Design review of a nanobody against the bacterial ribonuclease VapC

The starting design is a 113-residue nanobody that sits against a mostly helical surface of VapC, using all three CDRs and part of its framework.

Target sequence: METSTTSDTVLGFDTGFFQRLYARDAQATTAWDDVRAERAVGAISCITLFELERLGLRGGVLPRDVAEGLVRSLPVTCRVVWLGADDGADRLHRAVRLAHGNGLAMADAIILTSLLDAGATTVYTTDSDFERYDGPVHVVQL

Starting nanobody: QVQLQESGGGLVQPGGSLRLSCAASGTIFSLNEMGWYRQAPGKERELVASIFLDFLITYAESVEGRFTISRDNVKNTLYLQMNSLKPEDTAMYYCRDFYTKSWGQGTQVTVSS

Predicted complex (target, then binder):
């Protein structure tokens, strides 16, 4: 996917961000508007696509049709980091070290590693565990 | 490919109203991921109103309460109802399809005192 702007700012989003966006959280809405206005590039891990679809199937606070729409829309709207042959083993290696060093669960470590690889300087999350990471990224707890 | 054609701009006095239309043609899945932007002379293009899927409609702070975005999926047309217009609303207005990343050519709105 190719961006149409010269923006250097990349915002990382985890699954919880999209639940807060659905709930119309003010910070989430502002961040998403920055992506829509092309003031920033939105980035997600492919794991977030998996988790969003699963949440929709479970039938909780995220309706199934909204989750399906997100899964369809986000690969077009955002930079998606996939797990692939070209860099997949190295990305997983770095995710394992990040998980071990920061006490993160596997999914969180893959998500965070992916967002860093996408160039995110700010990460929006509902998961307080991301604050354990002490590297050069600004974590916004929603 | 989606083609977008705006209409409905014009000259209006402060306090007046206009309704902008954006006719979409070509390959389009829905009007659920569309927005209106504007660009005043010497300024950057700014997002004015947007629809994201079936749950989120947002407005720039400067137009909230005065502008309303809506759509007609039968006519494949996006609308921007603009009420209580002010001179600072003077700009070229563009519709955008976020899914295909397509832009219209724009329609001029001039609010003149």
């Amino acid at each position: 996917m190719e961006t149409s702007t010269t923006s250097d700012t990349v915002l990382g989003f985890d699954t919880g961000f999209f639940q807060r966006l659905y709930a119309r959280d003010a910070q989430a809405t502002t961040a998403w508007d920055d992506v829509r206005a092309e003031r920033a590039v939105g980035a997600i891990s492919c794991i977030t696509l998996f988790e969003l679809e699963r949440l929709g199937l479970r039938g909780g606070v995220l309706p199934r049709d909204v989750a399906e729409g997100l899964v369809r829309s986000l690969p077009v709207t955002c930079r998606v980091v996939w797990l692939g042959a070209d860099d997949g083993a190295d990305r997983l290696h770095r995710a394992v070290r990040l998980a071990h060093g920061n006490g993160l669960a596997m999914a969180d470590a893959i998500i965070l590693t992916s967002l860093l690889d996408a160039g995110a300087t700010t990460v929006y999350t509902t998961d307080s565990d991301f604050e354990r990471y002490d590297g050069p990224v600004h974590v916004v707890q929603l | 490919q989606v083609q977008l054609q705006e209409s409905g701009g014009g000259l209006v006095q402060p306090g007046g109203s206009l309704r902008l239309s954006c006719a979409a043609s070509g390959t389009i899945f829905s009007l659920n991921e569309m927005g209106w932007y504007r660009q005043a002379p010497g300024k950057e293009r700014e997002l004015v109103a947007s629809i994201f899927l079936d749950f989120l409609i947002t407005y720039a702070e400067s137009v909230e309460g005065r502008f309303t975005i809506s759509r007609d999926n039968v006519k494949n047309t996006l609308y921007l109802q603009m009420n209580s217009l002010k001179p600072e609303d003077t700009a070229m207005y563009y519709c955008r399809d976020f899914y295909t990343k397509s832009w219209g050519q724009g329609t001029q709105v001039t609010v003149s005192s």

Numbering is sequential along each chain and follows no antibody scheme. All structures and binding effects here are model predictions, and experiments might show otherwise.

In CDR2, Phe52, Leu53, Phe55 and Leu56 cover a largely hydrophobic patch formed by target Leu21, Tyr22, Trp32, Val66, Gly69 and Leu70. Target Arg36 meets the framework, CDR2 and CDR3. Binder Glu33 and Thr58 hydrogen-bond to target Ser73 and Asp33 respectively, and binder Arg96 forms a salt bridge with target Glu38. Each mutant is made from and compared with the baseline, the best design so far.

1. Predicted binding after Phe52 to Leu and Phe55 to Trp, both in CDR2, is better than that of the baseline. The smaller Leu52 leaves target Leu21, Trp32 and Arg36 and rests on Gly69 and Leu70. Trp55 still covers target Leu21, Tyr22 and Val66, though a backbone hydrogen bond to Arg24 drops out. The nanobody shifts, losing some framework contacts while CDR1 gains target Arg72 and a salt bridge from binder Glu33 to target Arg36. Both mutations carry forward, and neither can be credited alone.

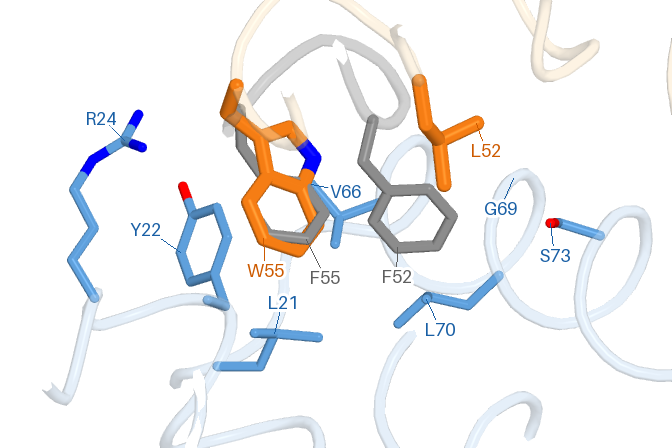
Phe52 to Leu and Phe55 to Trp near target Leu21, Tyr22, Val66 and Leu70, with old side chains gray, new ones orange and target residues blue. Throughout, dashed lines are the polar contacts of just the one model drawn; some don't hold up in repeat predictions, and the text doesn't count them.

2. In this binder, Asn32 to Phe in CDR1 with Tyr99 to Trp in CDR3 sharply reduces predicted binding. Both original residues engage target Arg72, Asn32 by a hydrogen bond and Tyr99 by packing. The mutant cannot be placed reliably, so crowding by the larger rings is only a possible cause.

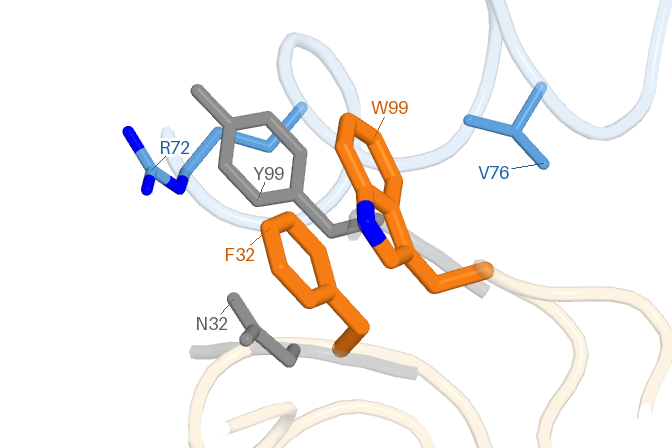
Asn32 to Phe and Tyr99 to Trp beside target Arg72 and Val76.

3. The prediction places Lys101 to Gln, in CDR3, above the baseline. The lysine only grazes target Val76, whereas the glutamine settles against it. A neutral side chain is probably easier to accommodate beside this hydrophobic residue than a charged one. Gln101 joins the baseline.

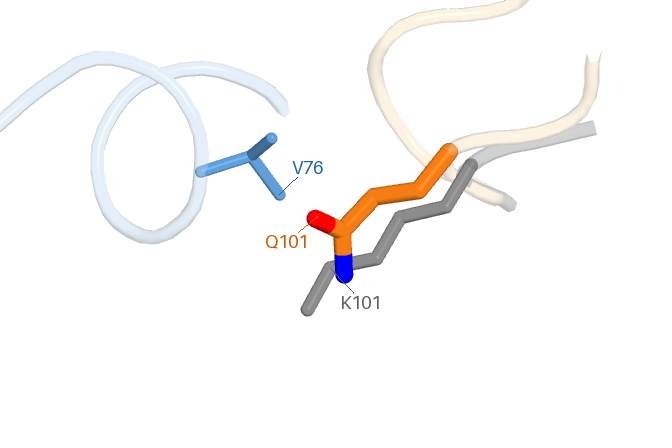
Lys101 to Gln beside target Val76.

4. In terms of modelled binding, Ile28 to Pro in CDR1 with Leu52 to Ile is a large step backward. Residue 28 stays at the fringe of target Arg72. Residue 52 trades target Leu70 for Ser73, and binder Glu33 gains a hydrogen bond to target Thr77. The lost hydrophobic contact or a proline-constrained loop could be responsible.

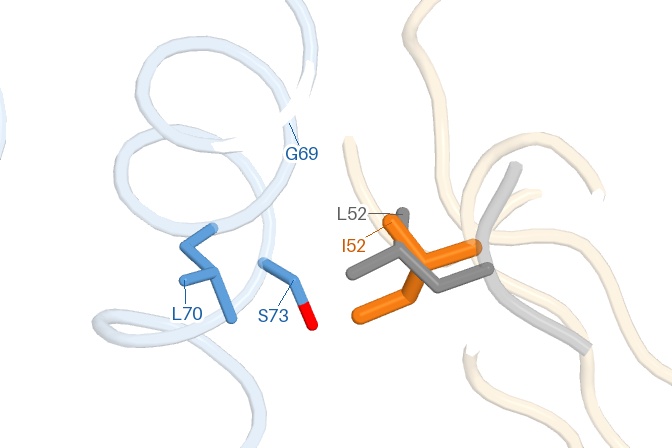
Leu52 to Ile near target Gly69, Leu70 and Ser73.

5. Asn32 to Ser with Phe98 to Glu in CDR3 is expected to weaken the complex greatly. In the baseline, Asn32 hydrogen-bonds to target Arg72 and Phe98 lies against target Arg36. Glutamate could in principle pair with that arginine, but no dependable pose emerges, and nonpolar packing may matter more there.

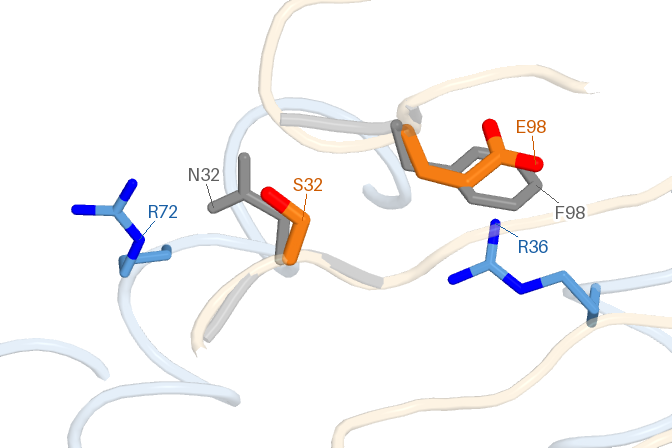
Asn32 to Ser and Phe98 to Glu, overlaid on the baseline pose, with target Arg36 and Arg72.

6. Computed binding after Asn32 to Ser alone is worse than that of the baseline. The hydrogen bond to target Arg72 fades to a marginal contact, probably because serine is too short. The milder loss suggests that Glu98 adds to the damage in the previous mutant.

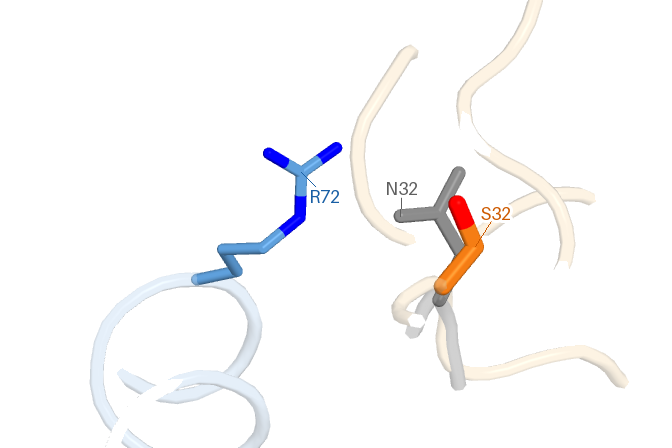
Asn32 to Ser beside target Arg72.

7. Leu56 to Val in CDR2 with Tyr99 to Gln greatly reduces predicted binding. Leu56 normally rests on target Leu21 and Trp32, and Tyr99 on target Arg72. The mutant's placement is uncertain. Valine may not reach the hydrophobic patch, but this pair cannot separate the two effects.

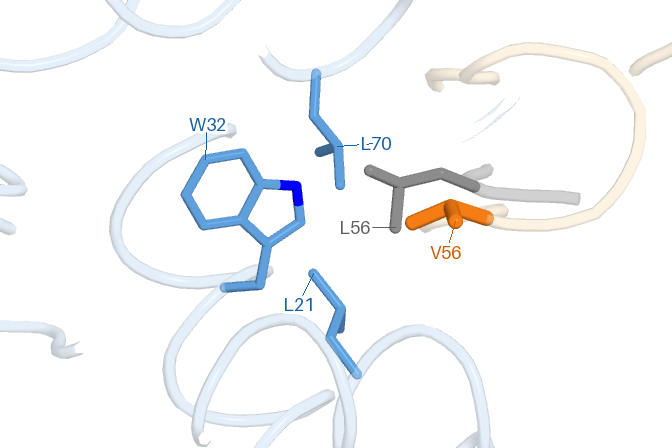
Leu56 to Val near target Leu21, Trp32 and Leu70.

8. Modelling puts Ile28 to Pro with Leu52 to Pro far below the baseline. Beforehand, Ile28 only brushes target Arg72, while Leu52 lies on target Gly69 and Leu70. No credible arrangement appears afterward. Proline restricts the backbone and removes its amide hydrogen, which could distort either loop.

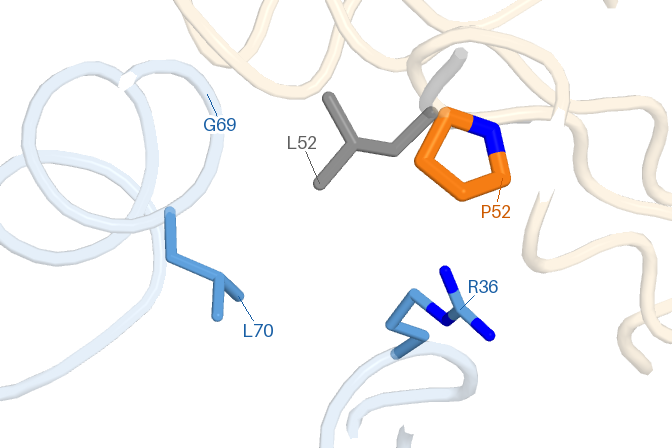
Leu52 to Pro near target Arg36, Gly69 and Leu70.

9. For predicted binding, Ile28 to Gln with Leu53 to Ile in CDR2 is neither a gain nor a loss. Gln28 turns a faint contact with target Arg72 into a hydrogen bond, while residue 53 moves from target Val66 to Asp65. The effects may be small or may cancel, and neither mutation is kept.

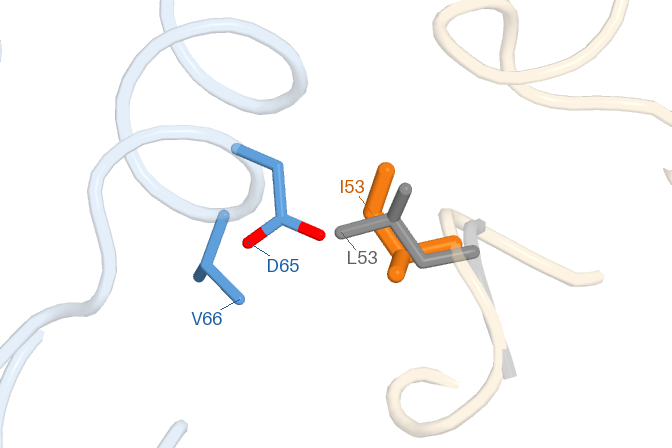
Leu53 to Ile beside target Asp65 and Val66.

10. Leu53 to Lys with Trp55 to Leu is expected to weaken the complex. Lys53 leaves target Val66 for Asp65 without forming a salt bridge. Leu55 touches target Pro63 and Val66, giving up Leu21, Tyr22 and a backbone hydrogen bond to Arg24 seen in this baseline. The nanobody shifts and regains links to target Arg36 and Glu38, but binder Leu56 loses target Trp32. Poorer coverage of the hydrophobic patch plausibly outweighs the polar gains.

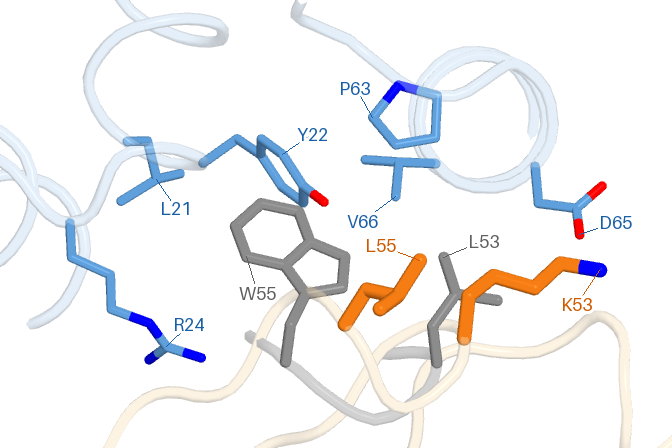
Leu53 to Lys and Trp55 to Leu near target Leu21, Tyr22, Pro63, Asp65 and Val66.

11. Predicted binding after Leu56 to Asp and Phe98 to Tyr is far worse than that of the baseline. The original residues contact target Leu21 and Trp32 (Leu56) and target Arg36 (Phe98), and the mutant has no well-defined pose. Burying a carboxylate in the hydrophobic patch is a likely cost, though the added hydroxyl may contribute.

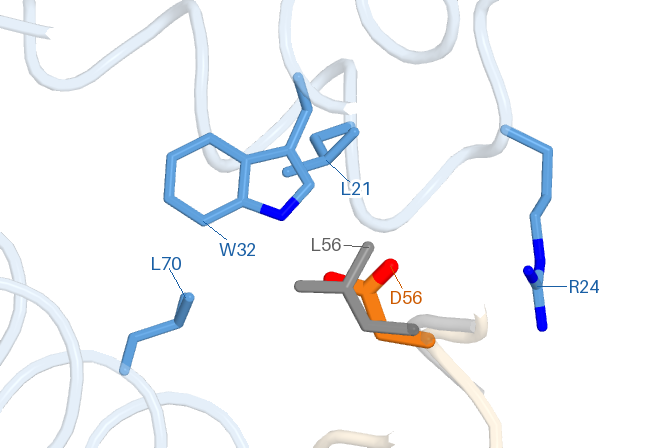
Leu56 to Asp, overlaid on the baseline pose, with target Leu21, Arg24, Trp32 and Leu70.

12. In this binder, Ser50 to Asn in CDR2 reduces modelled binding. Serine fits against target Arg36, whereas the larger asparagine hardly meets it, suggesting that the space suits a small residue. New packing between binder Glu33 and target Ser73 does not compensate.

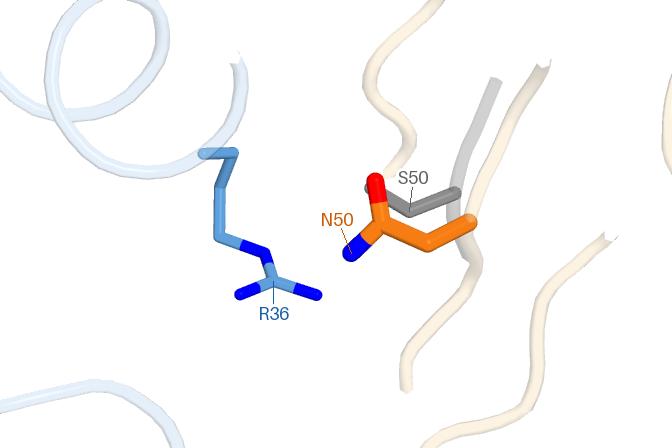
Ser50 to Asn beside target Arg36.

13. The prediction places Phe98 to Leu with Tyr99 to Gln far above the baseline. Leu98 preserves the contact with target Arg36. Gln99 still lies along target Arg72 and adds a hydrogen bond to its backbone, which may anchor CDR3. Binder Trp55 gains target Leu70, while binder Leu52 loosens from target Gly69 and Leu70, and binder Leu31 from target Glu68. Both mutations carry forward and share the credit. Gln99 also appears in mutant 7, which casts suspicion on Val56 there, although Gln99 may depend on Leu98.

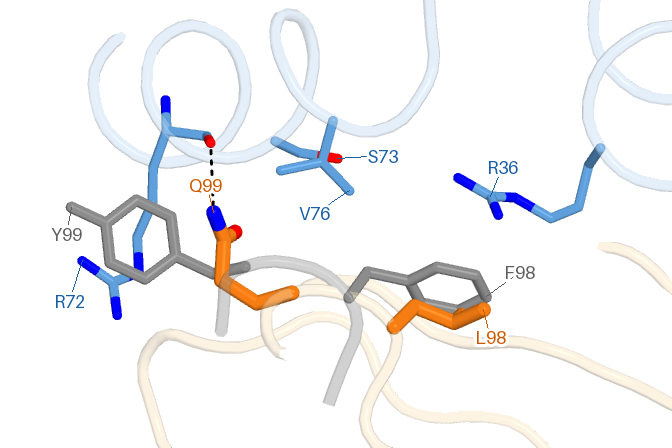
Phe98 to Leu and Tyr99 to Gln near target Arg36, Arg72, Ser73 and Val76.

14. In terms of computed binding, Leu56 to Gly with Arg96 to Asn in CDR3 is a major step backward. The mutant lacks a trustworthy pose. Arg96 now only skims target Glu38, so removing the leucine that covers target Leu21 and Trp32 seems the likelier cause, though Arg96 could also support its own loop.

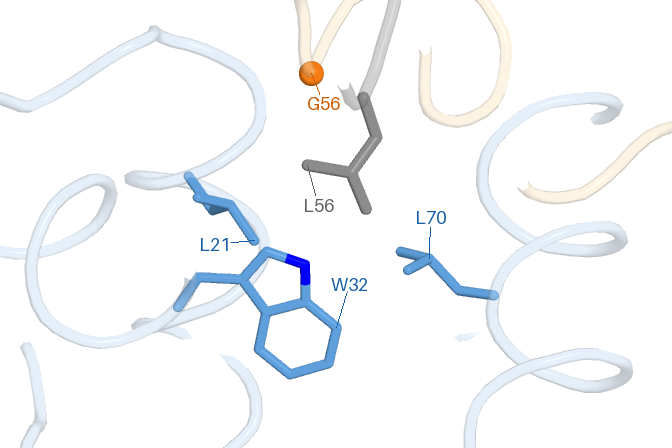
Leu56 to Gly near target Leu21, Trp32 and Leu70.

15. Trp55 to Phe with Arg96 to Trp is expected to weaken the complex severely. Trp55 spans target Leu21, Tyr22, Val66 and Leu70, while Arg96 lies at the edge of target Glu38. A smaller ring may cover less, and a bulky Trp96 may disturb CDR3, but the mutant's position is too uncertain to tell.

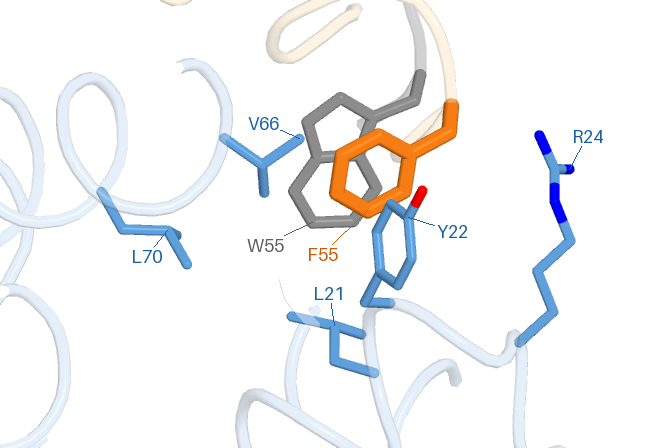
Trp55 to Phe near target Leu21, Tyr22, Val66 and Leu70.

16. Modelled binding after Asn32 to Val is worse than that of the baseline. The valine side chain cannot hydrogen-bond to target Arg72 and finds no lasting contact. Binder Leu52 and Leu53 gain packing with target Gly69 and Val66, but as with serine, the missing bond appears to matter more.

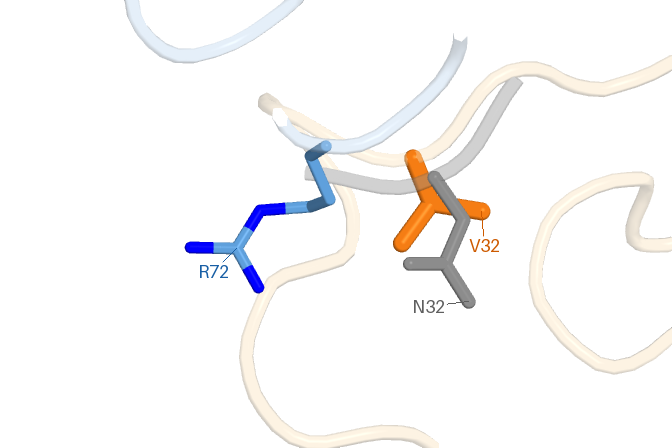
Asn32 to Val beside target Arg72.

17. Leu31 to His in CDR1 with Leu52 to Phe strongly reduces predicted binding. In the baseline, Leu31 leans on target Arg72, and Leu52 sits lightly by target Gly69, Leu70 and Ser73. The mutant yields no convincing pose. Histidine may pack poorly against the arginine, or the original phenylalanine may no longer fit the shifted interface.

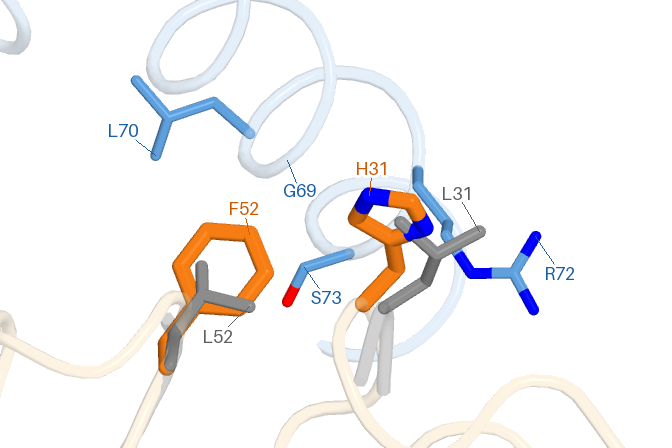
Leu31 to His and Leu52 to Phe, overlaid on the baseline pose, with target Gly69, Leu70, Arg72 and Ser73.

The best design is mutant 13, which carries Phe52 to Leu, Phe55 to Trp, Phe98 to Leu, Tyr99 to Gln and Lys101 to Gln. Its interface is modelled with confidence, and its predicted binding is far better than that of the starting design.

Final nanobody: QVQLQESGGGLVQPGGSLRLSCAASGTIFSLNEMGWYRQAPGKERELVASILLDWLITYAESVEGRFTISRDNVKNTLYLQMNSLKPEDTAMYYCRDLQTQSWGQGTQVTVSS

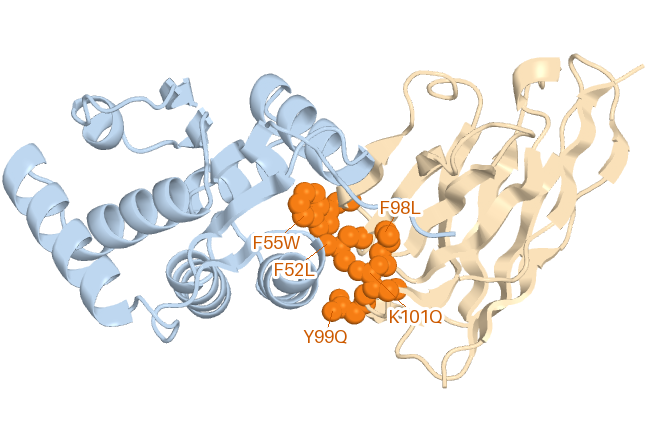
The final complex, with the target pale blue, the binder pale orange and side chains that differ from the start as orange spheres.

The predictions favor large hydrophobic side chains over the target's Leu21 patch: tryptophan at binder position 55, which also reaches target Tyr22, Val66 and Leu70, and leucine at 56, which reaches target Trp32. Around target Arg72, they favor packing from binder Leu31 and hydrogen-bonding amides at 32 and 99. Around target Arg36, they favor a small Ser50 and a nonpolar Leu98, supported by binder Glu33, Leu47 and Thr58, which remain untested. Neutral Gln101 suits target Val76, and leucine is preferred at binder position 52 despite its light final contact.

The clearest things to avoid are losing the Asn32 hydrogen bond and enlarging Ser50 to asparagine, each of which lowers predicted binding on its own. Shortening or charging Leu56, shrinking Trp55, replacing Arg96 and placing proline at 28 or 52 are also disfavored, although that evidence comes only from paired mutations.